# Mutating an antibody Fv against a DUF4160 protein

The target was a DUF4160 domain-containing protein from unclassified Acidobacteriota, possibly one domain of it: MPTFVRRGGFEIRIYTLDHPPPHVHVFKAGAILKVDLSTCLVTEIAGDISDRNVRRAERLVAAHAEGLRQEWETLHGQE

The starting antibody Fv was: VH: EVQLVQSGAEVKKPGASVKVSCKASGFDINLYIIHWVRQRPGQGLEWIGWILARNGKTMFDPKFQGKARITVDASISTAYLELSRLRSDDTAVYYCSRDNFAYWGQGTLVTVSS VL: AVVMTQTPLSLPVTLGQPASISCKSSQSFPPSDPMHPFNWFQQRPGQSPKRLIYLISNRSSGVPDRFSGSGSGTDFTLKISRVEAEDLGVYYCWQGHNGRYTFGQGTKLEIK

Predicted starting complex, target first:
Amino acid sequence: MPTFVRRGGFEIRIYTLDHPPPHVHVFKAGAILKVDLSTCLVTEIAGDISDRNVRRAERLVAAHAEGLRQEWETLHGQE
Amino acid sequence: EVQLVQSGAEVKKPGASVKVSCKASGFDINLYIIHWVRQRPGQGLEWIGWILARNGKTMFDPKFQGKARITVDASISTAYLELSRLRSDDTAVYYCSRDNFAYWGQGTLVTVSS
Amino acid sequence: AVVMTQTPLSLPVTLGQPASISCKSSQSFPPSDPMHPFNWFQQRPGQSPKRLIYLISNRSSGVPDRFSGSGSGTDFTLKISRVEAEDLGVYYCWQGHNGRYTFGQGTKLEIK
Repeated sequence: MPTFVRRGGFEIRIYTLDHPPPHVHVFKAGAILKVDLSTCLVTEIAGDISDRNVRRAERLVAAHAEGLRQEWETLHGQE
Repeated sequence: EVQLVQSGAEVKKPGASVKVSCKASGFDINLYIIHWVRQRPGQGLEWIGWILARNGKTMFDPKFQGKARITVDASISTAYLELSRLRSDDTAVYYCSRDNFAYWGQGTLVTVSS
Repeated sequence: AVVMTQTPLSLPVTLGQPASISCKSSQSFPPSDPMHPFNWFQQRPGQSPKRLIYLISNRSSGVPDRFSGSGSGTDFTLKISRVEAEDLGVYYCWQGHNGRYTFGQGTKLEIK
């Protein structure tokens, strides 16, 4: 899966899924966060991460939300 | 420092309810999932369910659906597990744990006896 | 619902020797999701569980490198390269699927 955003040690990747709800994965320092695209909130965390970096991940997704939703639709909406 | 500190042991009669607390410190409880797990005497670990505090969403193992209720009071950084219609086989140690189970509470013994 | 089956349920060991614990899941994790919530836990007598391994193979902080996790699909393994006295206790695998989670039955690691 390609990296959509890479900034400040964060990487946002979009995976094509047949099943809603739309979401992205944020990678930071060995942790993986699942972020819902409708709310831009973290819904699952794997690995260890600080409160500050959870909030930074959510803000980064929110800052790119329209582009991420459009890419989700491009990858998924042709079905 | 991340800590989860649970309420003390409880003794209950069959048919009663119990509410166990799990106070979080060293992190913002709103950012994470809190899980509840039980361990009956001499038995393995059983996942009960989780809550995401910021939106109140919960998920349960089917055998606890309708028996367990999980809530959070974010103003005091505390998660709760409530169990209803207690039976003797609900006697167990109940643990809370944060997201991906990296941190665990010390456990709360709930004894259900007539 | 997902069922996690551990083998063996009891594992007698000689200190200094390797040990291996198997965990089989009744359902495979979807390969399109990179976040496979599969962990191993250790519980020493009278203590809370401790996370050893997360995401199949990553050691938690402070876990000795004699512990390793591996696996894919439905088959997962925890290995201890040389068992020490502090390793005795019960080991649990754990997996998530569709927002629900399950522990294996546990494997008791004990001295022969």

All structures and binding effects described here came from prediction rather than measurement. Residues are numbered sequentially along each chain, not by an antibody scheme. Antibody residues are labelled heavy or light.

## The site

The site spanned a helix, strands and loops. On the target helix, Asp51, Val54, Arg55 and Glu58 faced heavy CDR-H1 and CDR-H2, with a salt bridge joining heavy Asp28 to target Arg55. Light CDR-L1 lay against strands carrying target His25, Phe27, Ile32 and Ile45. The starting Fv was the first running best.

## Step 1: heavy Tyr32→Leu and heavy Ala102→Gly

This pair was disfavored by the calculation. In CDR-H1, heavy Tyr32 had packed against target Ile45, Asp51 and Val54 and hydrogen-bonded to Asp51. Leucine, with no polar group, kept only Ile45. Heavy position 102 grazed target Asp48 either way, so the lost hydrogen bonds were the likelier cause, though neither mutation was tested alone.

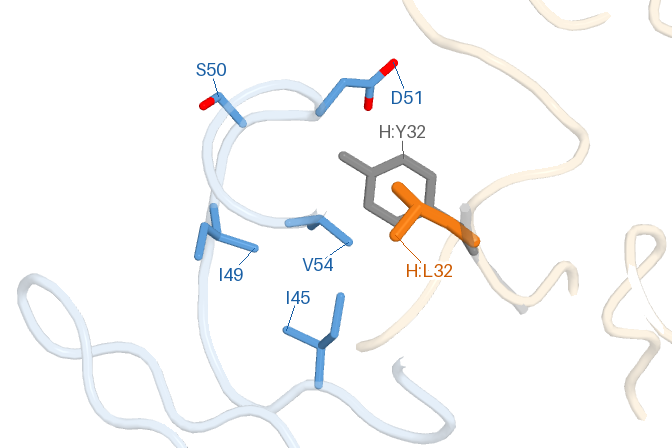
Heavy Tyr32→Leu near target Ile45, Asp51 and Val54, with the old side chain gray, the new one orange and target residues blue. The close-ups each come from a single predicted structure, whose polar contacts are dashed; the text follows the consensus of the predictions, so the two can differ.

## Step 2: light Pro37→Val

The predicted effect was neutral. Both small side chains only brushed target Glu44 from CDR-L1, and the running best was unchanged.

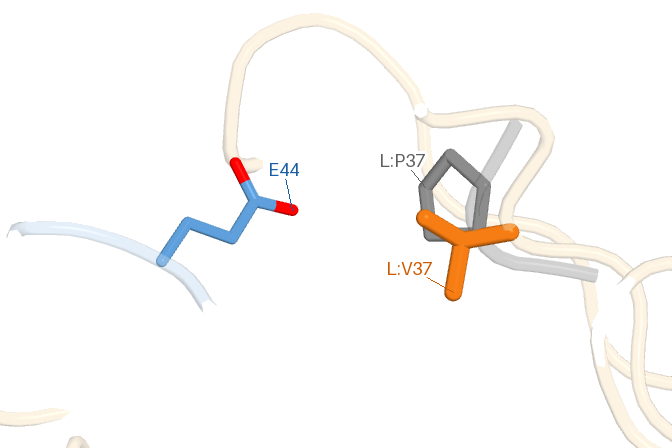
Light Pro37→Val beside target Glu44.

## Step 3: heavy Asp99→Lys and light Met35→Leu

Together these were expected to reduce affinity sharply, and no reliable complex emerged. Light Met35 had nestled among target residues including His25, Ile32, Ile45 and Ala46, where branched leucine may fit less well than flexible methionine. The charge reversal at heavy position 99, against target Ile45, could equally have been responsible.

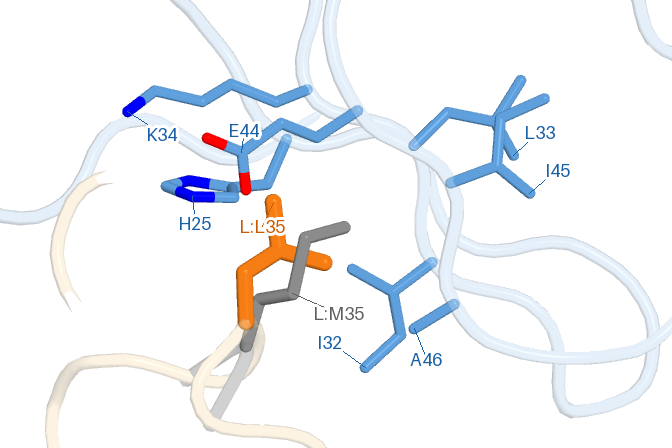
Light Met35→Leu among target His25, Ile32, Ile45 and their neighbours.

## Step 4: heavy Arg54→His

The calculation strongly disfavored this single mutation. From CDR-H2, heavy Arg54 had leaned on target Leu41 and formed a salt bridge with Glu58. Histidine is shorter and mostly uncharged, which probably explains why the variant could not be placed with confidence.

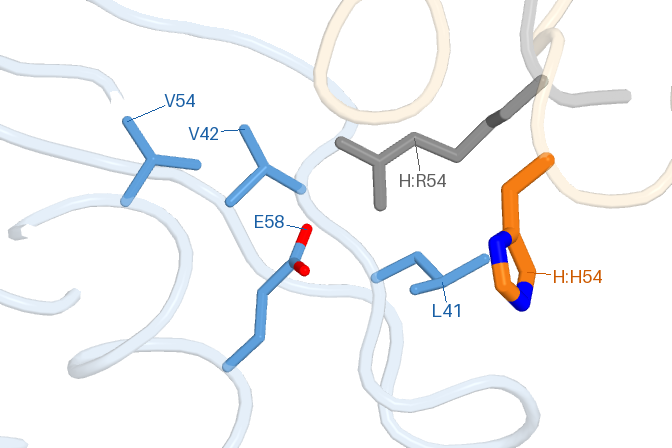
Heavy Arg54→His near target Leu41 and Glu58.

## Step 5: heavy Leu31→Ile and light Tyr54→Leu

The predicted effect was negative. Heavy Ile31 retained leucine's packing on target Asp51, Val54 and Arg55, but light Leu54 scarcely reached target Gly47, which the framework tyrosine had covered. Light Tyr101 also lost its hydrogen bond to target Glu44. A flat ring may suit the exposed backbone at glycine, although the two mutations were not separated.

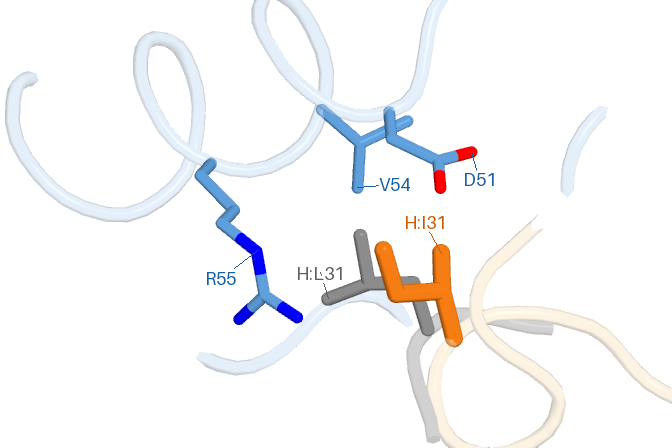
Heavy Leu31→Ile against target Asp51, Val54 and Arg55.

## Step 6: heavy Arg54→Tyr and heavy Ala102→Ser

A large reduction in affinity was expected, with no dependable binding geometry. Tyrosine offers bulk but no positive charge for target Glu58. Heavy Ala102 had been peripheral, so losing the arginine was the more plausible cause.

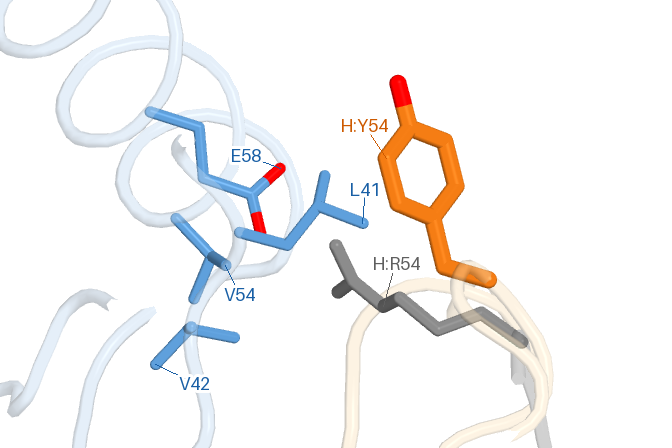
Heavy Arg54→Tyr near target Leu41 and Glu58.

## Step 7: heavy Arg54→Leu and light Pro34→Tyr

This combination was heavily disfavored by the calculation, which found no convincing arrangement. Leucine, too, cannot form the salt bridge to target Glu58. Light Pro34 had rested on target Tyr15, His25 and Phe27, but any effect of tyrosine there was obscured by the arginine's removal.

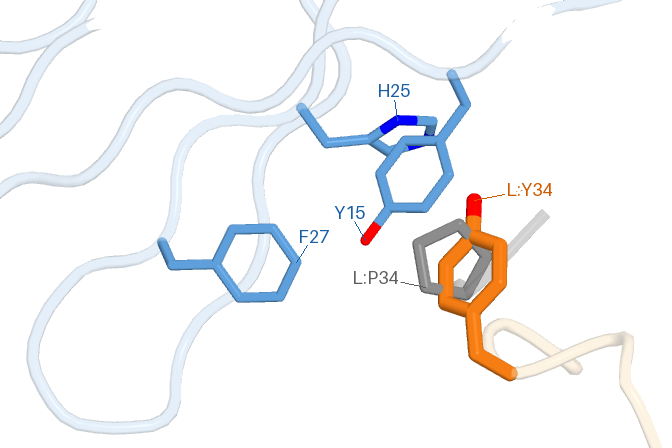
Light Pro34→Tyr near target Tyr15, His25 and Phe27, with the variant superimposed on the earlier design's pose.

## Step 8: heavy Tyr32→Arg

The predicted effect was positive, and this variant became the running best. Heavy Arg32 gave up tyrosine's packing but formed a salt bridge with target Asp51 and a hydrogen bond to the backbone of Ile49. Heavy Ile33 also gained contact with target Thr43. Alongside the leucine variant, this suggested that position 32 benefited from hydrogen-bond donors, especially a charged one.

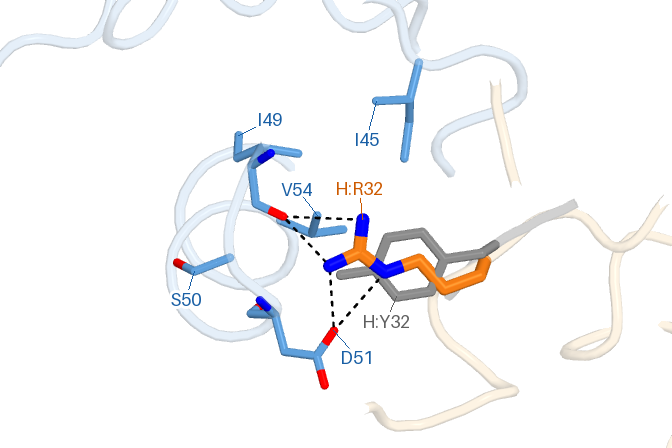
Heavy Tyr32→Arg near target Ile45, Ile49 and Asp51.

## Step 9: heavy Leu31→Asp

This mutation was expected to reduce affinity and was dropped. Heavy Asp31 gained a salt bridge with target Arg55, but lost leucine's packing on Val54 and sat close to the negative Asp51. Repulsion and lost hydrophobic contact apparently outweighed the new ion pair.

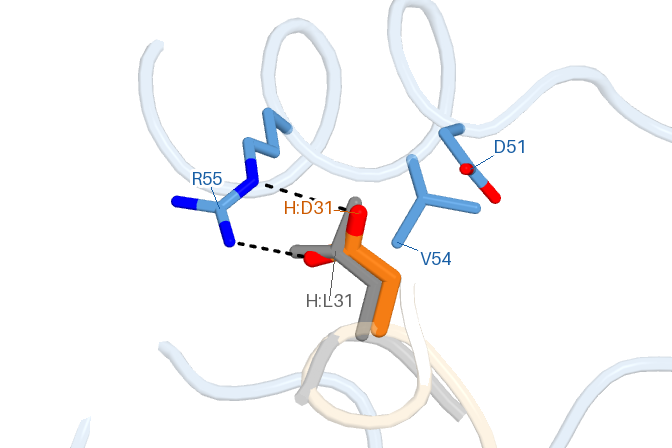
Heavy Leu31→Asp beside target Asp51, Val54 and Arg55.

## Step 10: heavy Asp99→Gln and light Pro34→Ile

The calculation disfavored the pair. Heavy Gln99 still touched target Ile45, and light Ile34 kept proline's aromatic partners while adding target Ile32. Elsewhere, heavy Ile33 left target Thr43 and light Leu55 left target Ile32. These mixed changes offered no clear explanation.

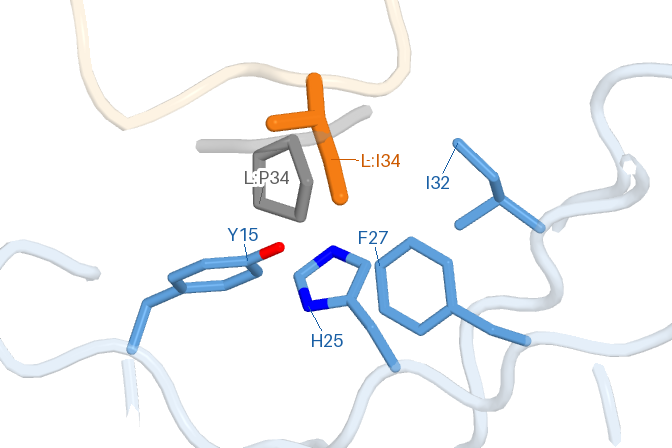
Light Pro34→Ile against target Tyr15, His25, Phe27 and Ile32.

## Step 11: heavy Asn100→Pro and light Pro34→Arg

Predicted affinity hardly moved, and the running best stayed. In CDR-H3, packing at heavy position 100 shifted from target Ala46 to Gly47. Light Arg34 found no stable partner, but light Pro31 and Ser32 picked up target Tyr15 and Asp18, respectively, perhaps compensating.

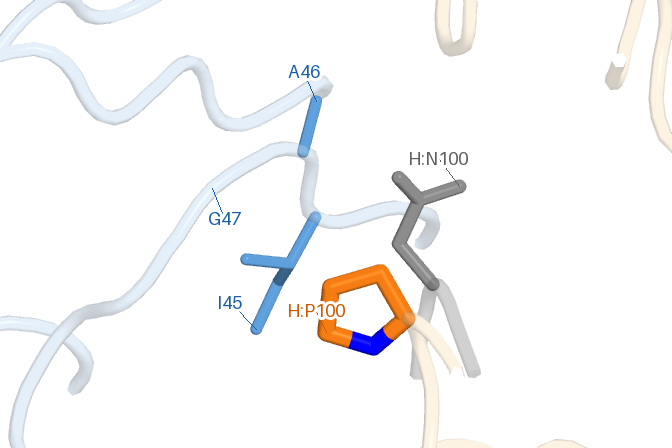
Heavy Asn100→Pro near target Ile45, Ala46 and Gly47.

## Step 12: heavy Leu52→Ala and light Leu55→Tyr

The pair had a negative predicted effect. In CDR-L2, light Tyr55 preserved leucine's packing on target Ile32 and Ala46 and added a hydrogen bond to the Ala46 backbone. Heavy Ala52 lost only a glancing contact with target Val42. The contacts did not account for the decline.

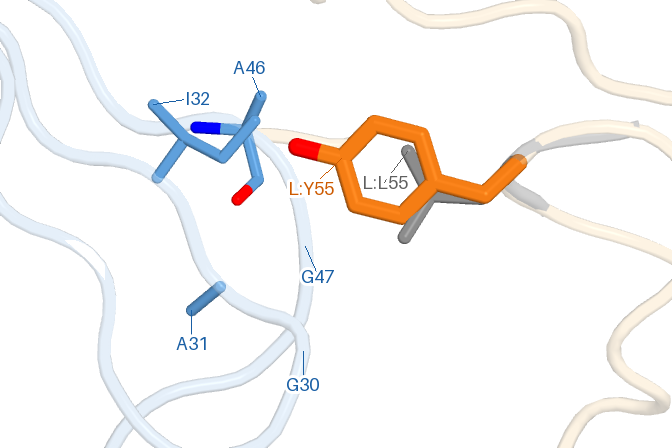
Light Leu55→Tyr near target Ile32 and Ala46, with the old binder superimposed on the new pose.

## Step 13: heavy Asn55→Arg and light Pro30→Gln

The calculation was indifferent to these mutations, and neither was kept. Heavy Arg55 packed on target Leu41, which asparagine had only skimmed, but gained no salt bridge. Light position 30 had no lasting target contact before or after.

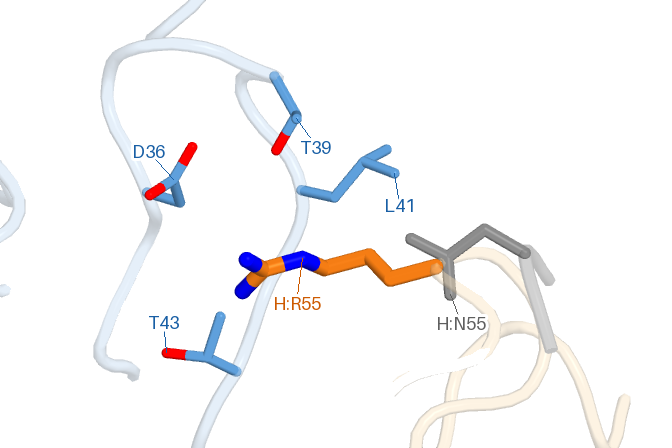
Heavy Asn55→Arg near target Asp36, Thr39, Leu41 and Thr43.

## Step 14: light Asp33→Asn and light Pro37→Leu

These mutations were expected to enhance affinity, giving a new running best. Light Asp33 had sat near the like-charged target Asp18, whereas neutral asparagine avoided that repulsion and brushed target His25. Light Leu37 reached target Glu44 and Ala46, packing where proline and valine had not. Heavy Asn100 also regained a hydrogen bond to the backbone of target Gly47. Either mutation, or both, could have supplied the gain.

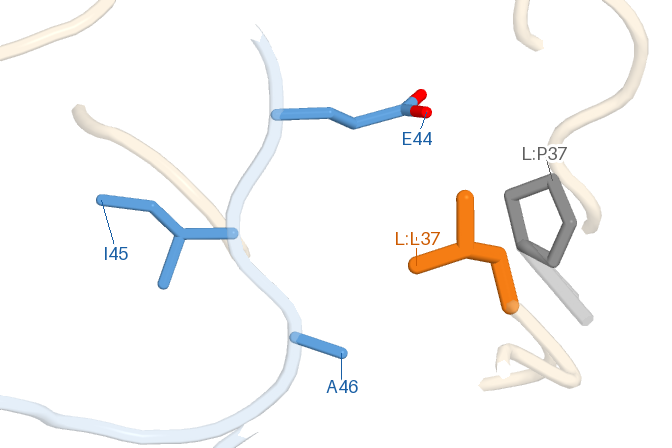
Light Pro37→Leu against target Glu44, Ile45 and Ala46.

## Step 15: light Pro34→Glu

No appreciable change in affinity was predicted, so proline stayed. Light Glu34 kept the packing on target Tyr15 and Phe27, touched Met1 and formed a salt bridge with Arg13. However, light Leu37 lost contact with target Glu44, and the cost of desolvating glutamate may have offset its new interactions.

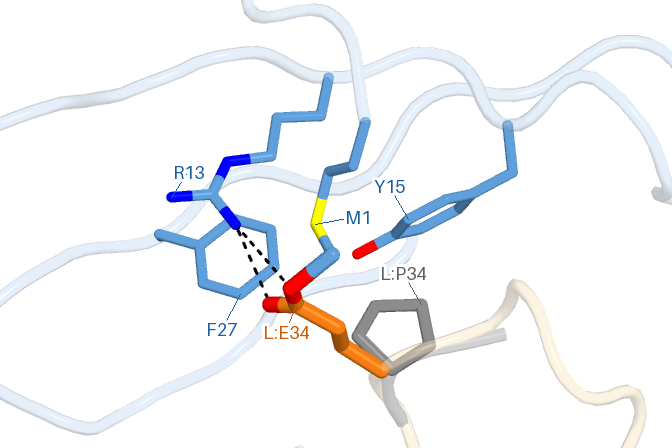
Light Pro34→Glu near target Met1, Arg13, Tyr15 and Phe27.

## The resulting design

The best design overall came from step 14 and carried heavy Tyr32→Arg, light Asp33→Asn and light Pro37→Leu. The calculation favored it strongly over the start and modelled its interface with confidence.

Its sequence was: VH: EVQLVQSGAEVKKPGASVKVSCKASGFDINLRIIHWVRQRPGQGLEWIGWILARNGKTMFDPKFQGKARITVDASISTAYLELSRLRSDDTAVYYCSRDNFAYWGQGTLVTVSS VL: AVVMTQTPLSLPVTLGQPASISCKSSQSFPPSNPMHLFNWFQQRPGQSPKRLIYLISNRSSGVPDRFSGSGSGTDFTLKISRVEAEDLGVYYCWQGHNGRYTFGQGTKLEIK

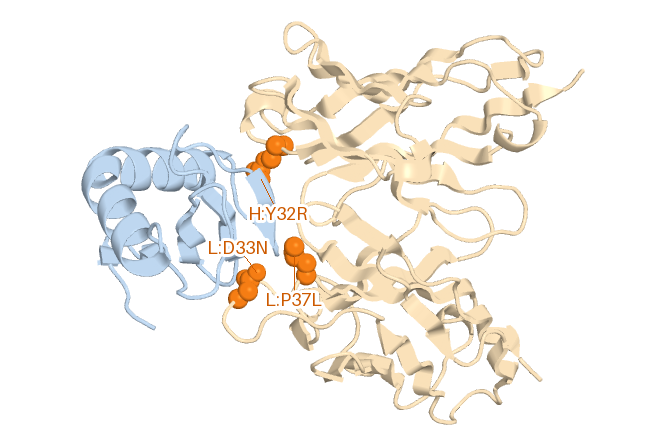
The whole final complex, with the target pale blue, the binder pale orange and side chains differing from the start as orange spheres.

## What the target wants from a binder

At the target helix, the predictions favored long, positive side chains: heavy Arg54 for target Glu58 and heavy Arg32 for target Asp51. They also preferred hydrophobic heavy Leu31, against target Val54, to an acid. Salt bridges from heavy Asp28 to target Arg55 and light Arg51 to target Asp48 persisted but were never tested.

Along the strands, the favored model packed light Met35, Leu37 and Leu55 around target Ala46, with light Tyr54 and heavy Asn100 at target Gly47. Neutral light Asn33 and the longer light Leu37 were favored as a pair, while light position 34 tolerated glutamate without benefit.

Above all, the predictions argued against replacing heavy Arg54. They also cautioned against placing acids near target Asp51 or, more tentatively, Asp18, and against assuming that an added salt bridge or hydrogen bond is an improvement.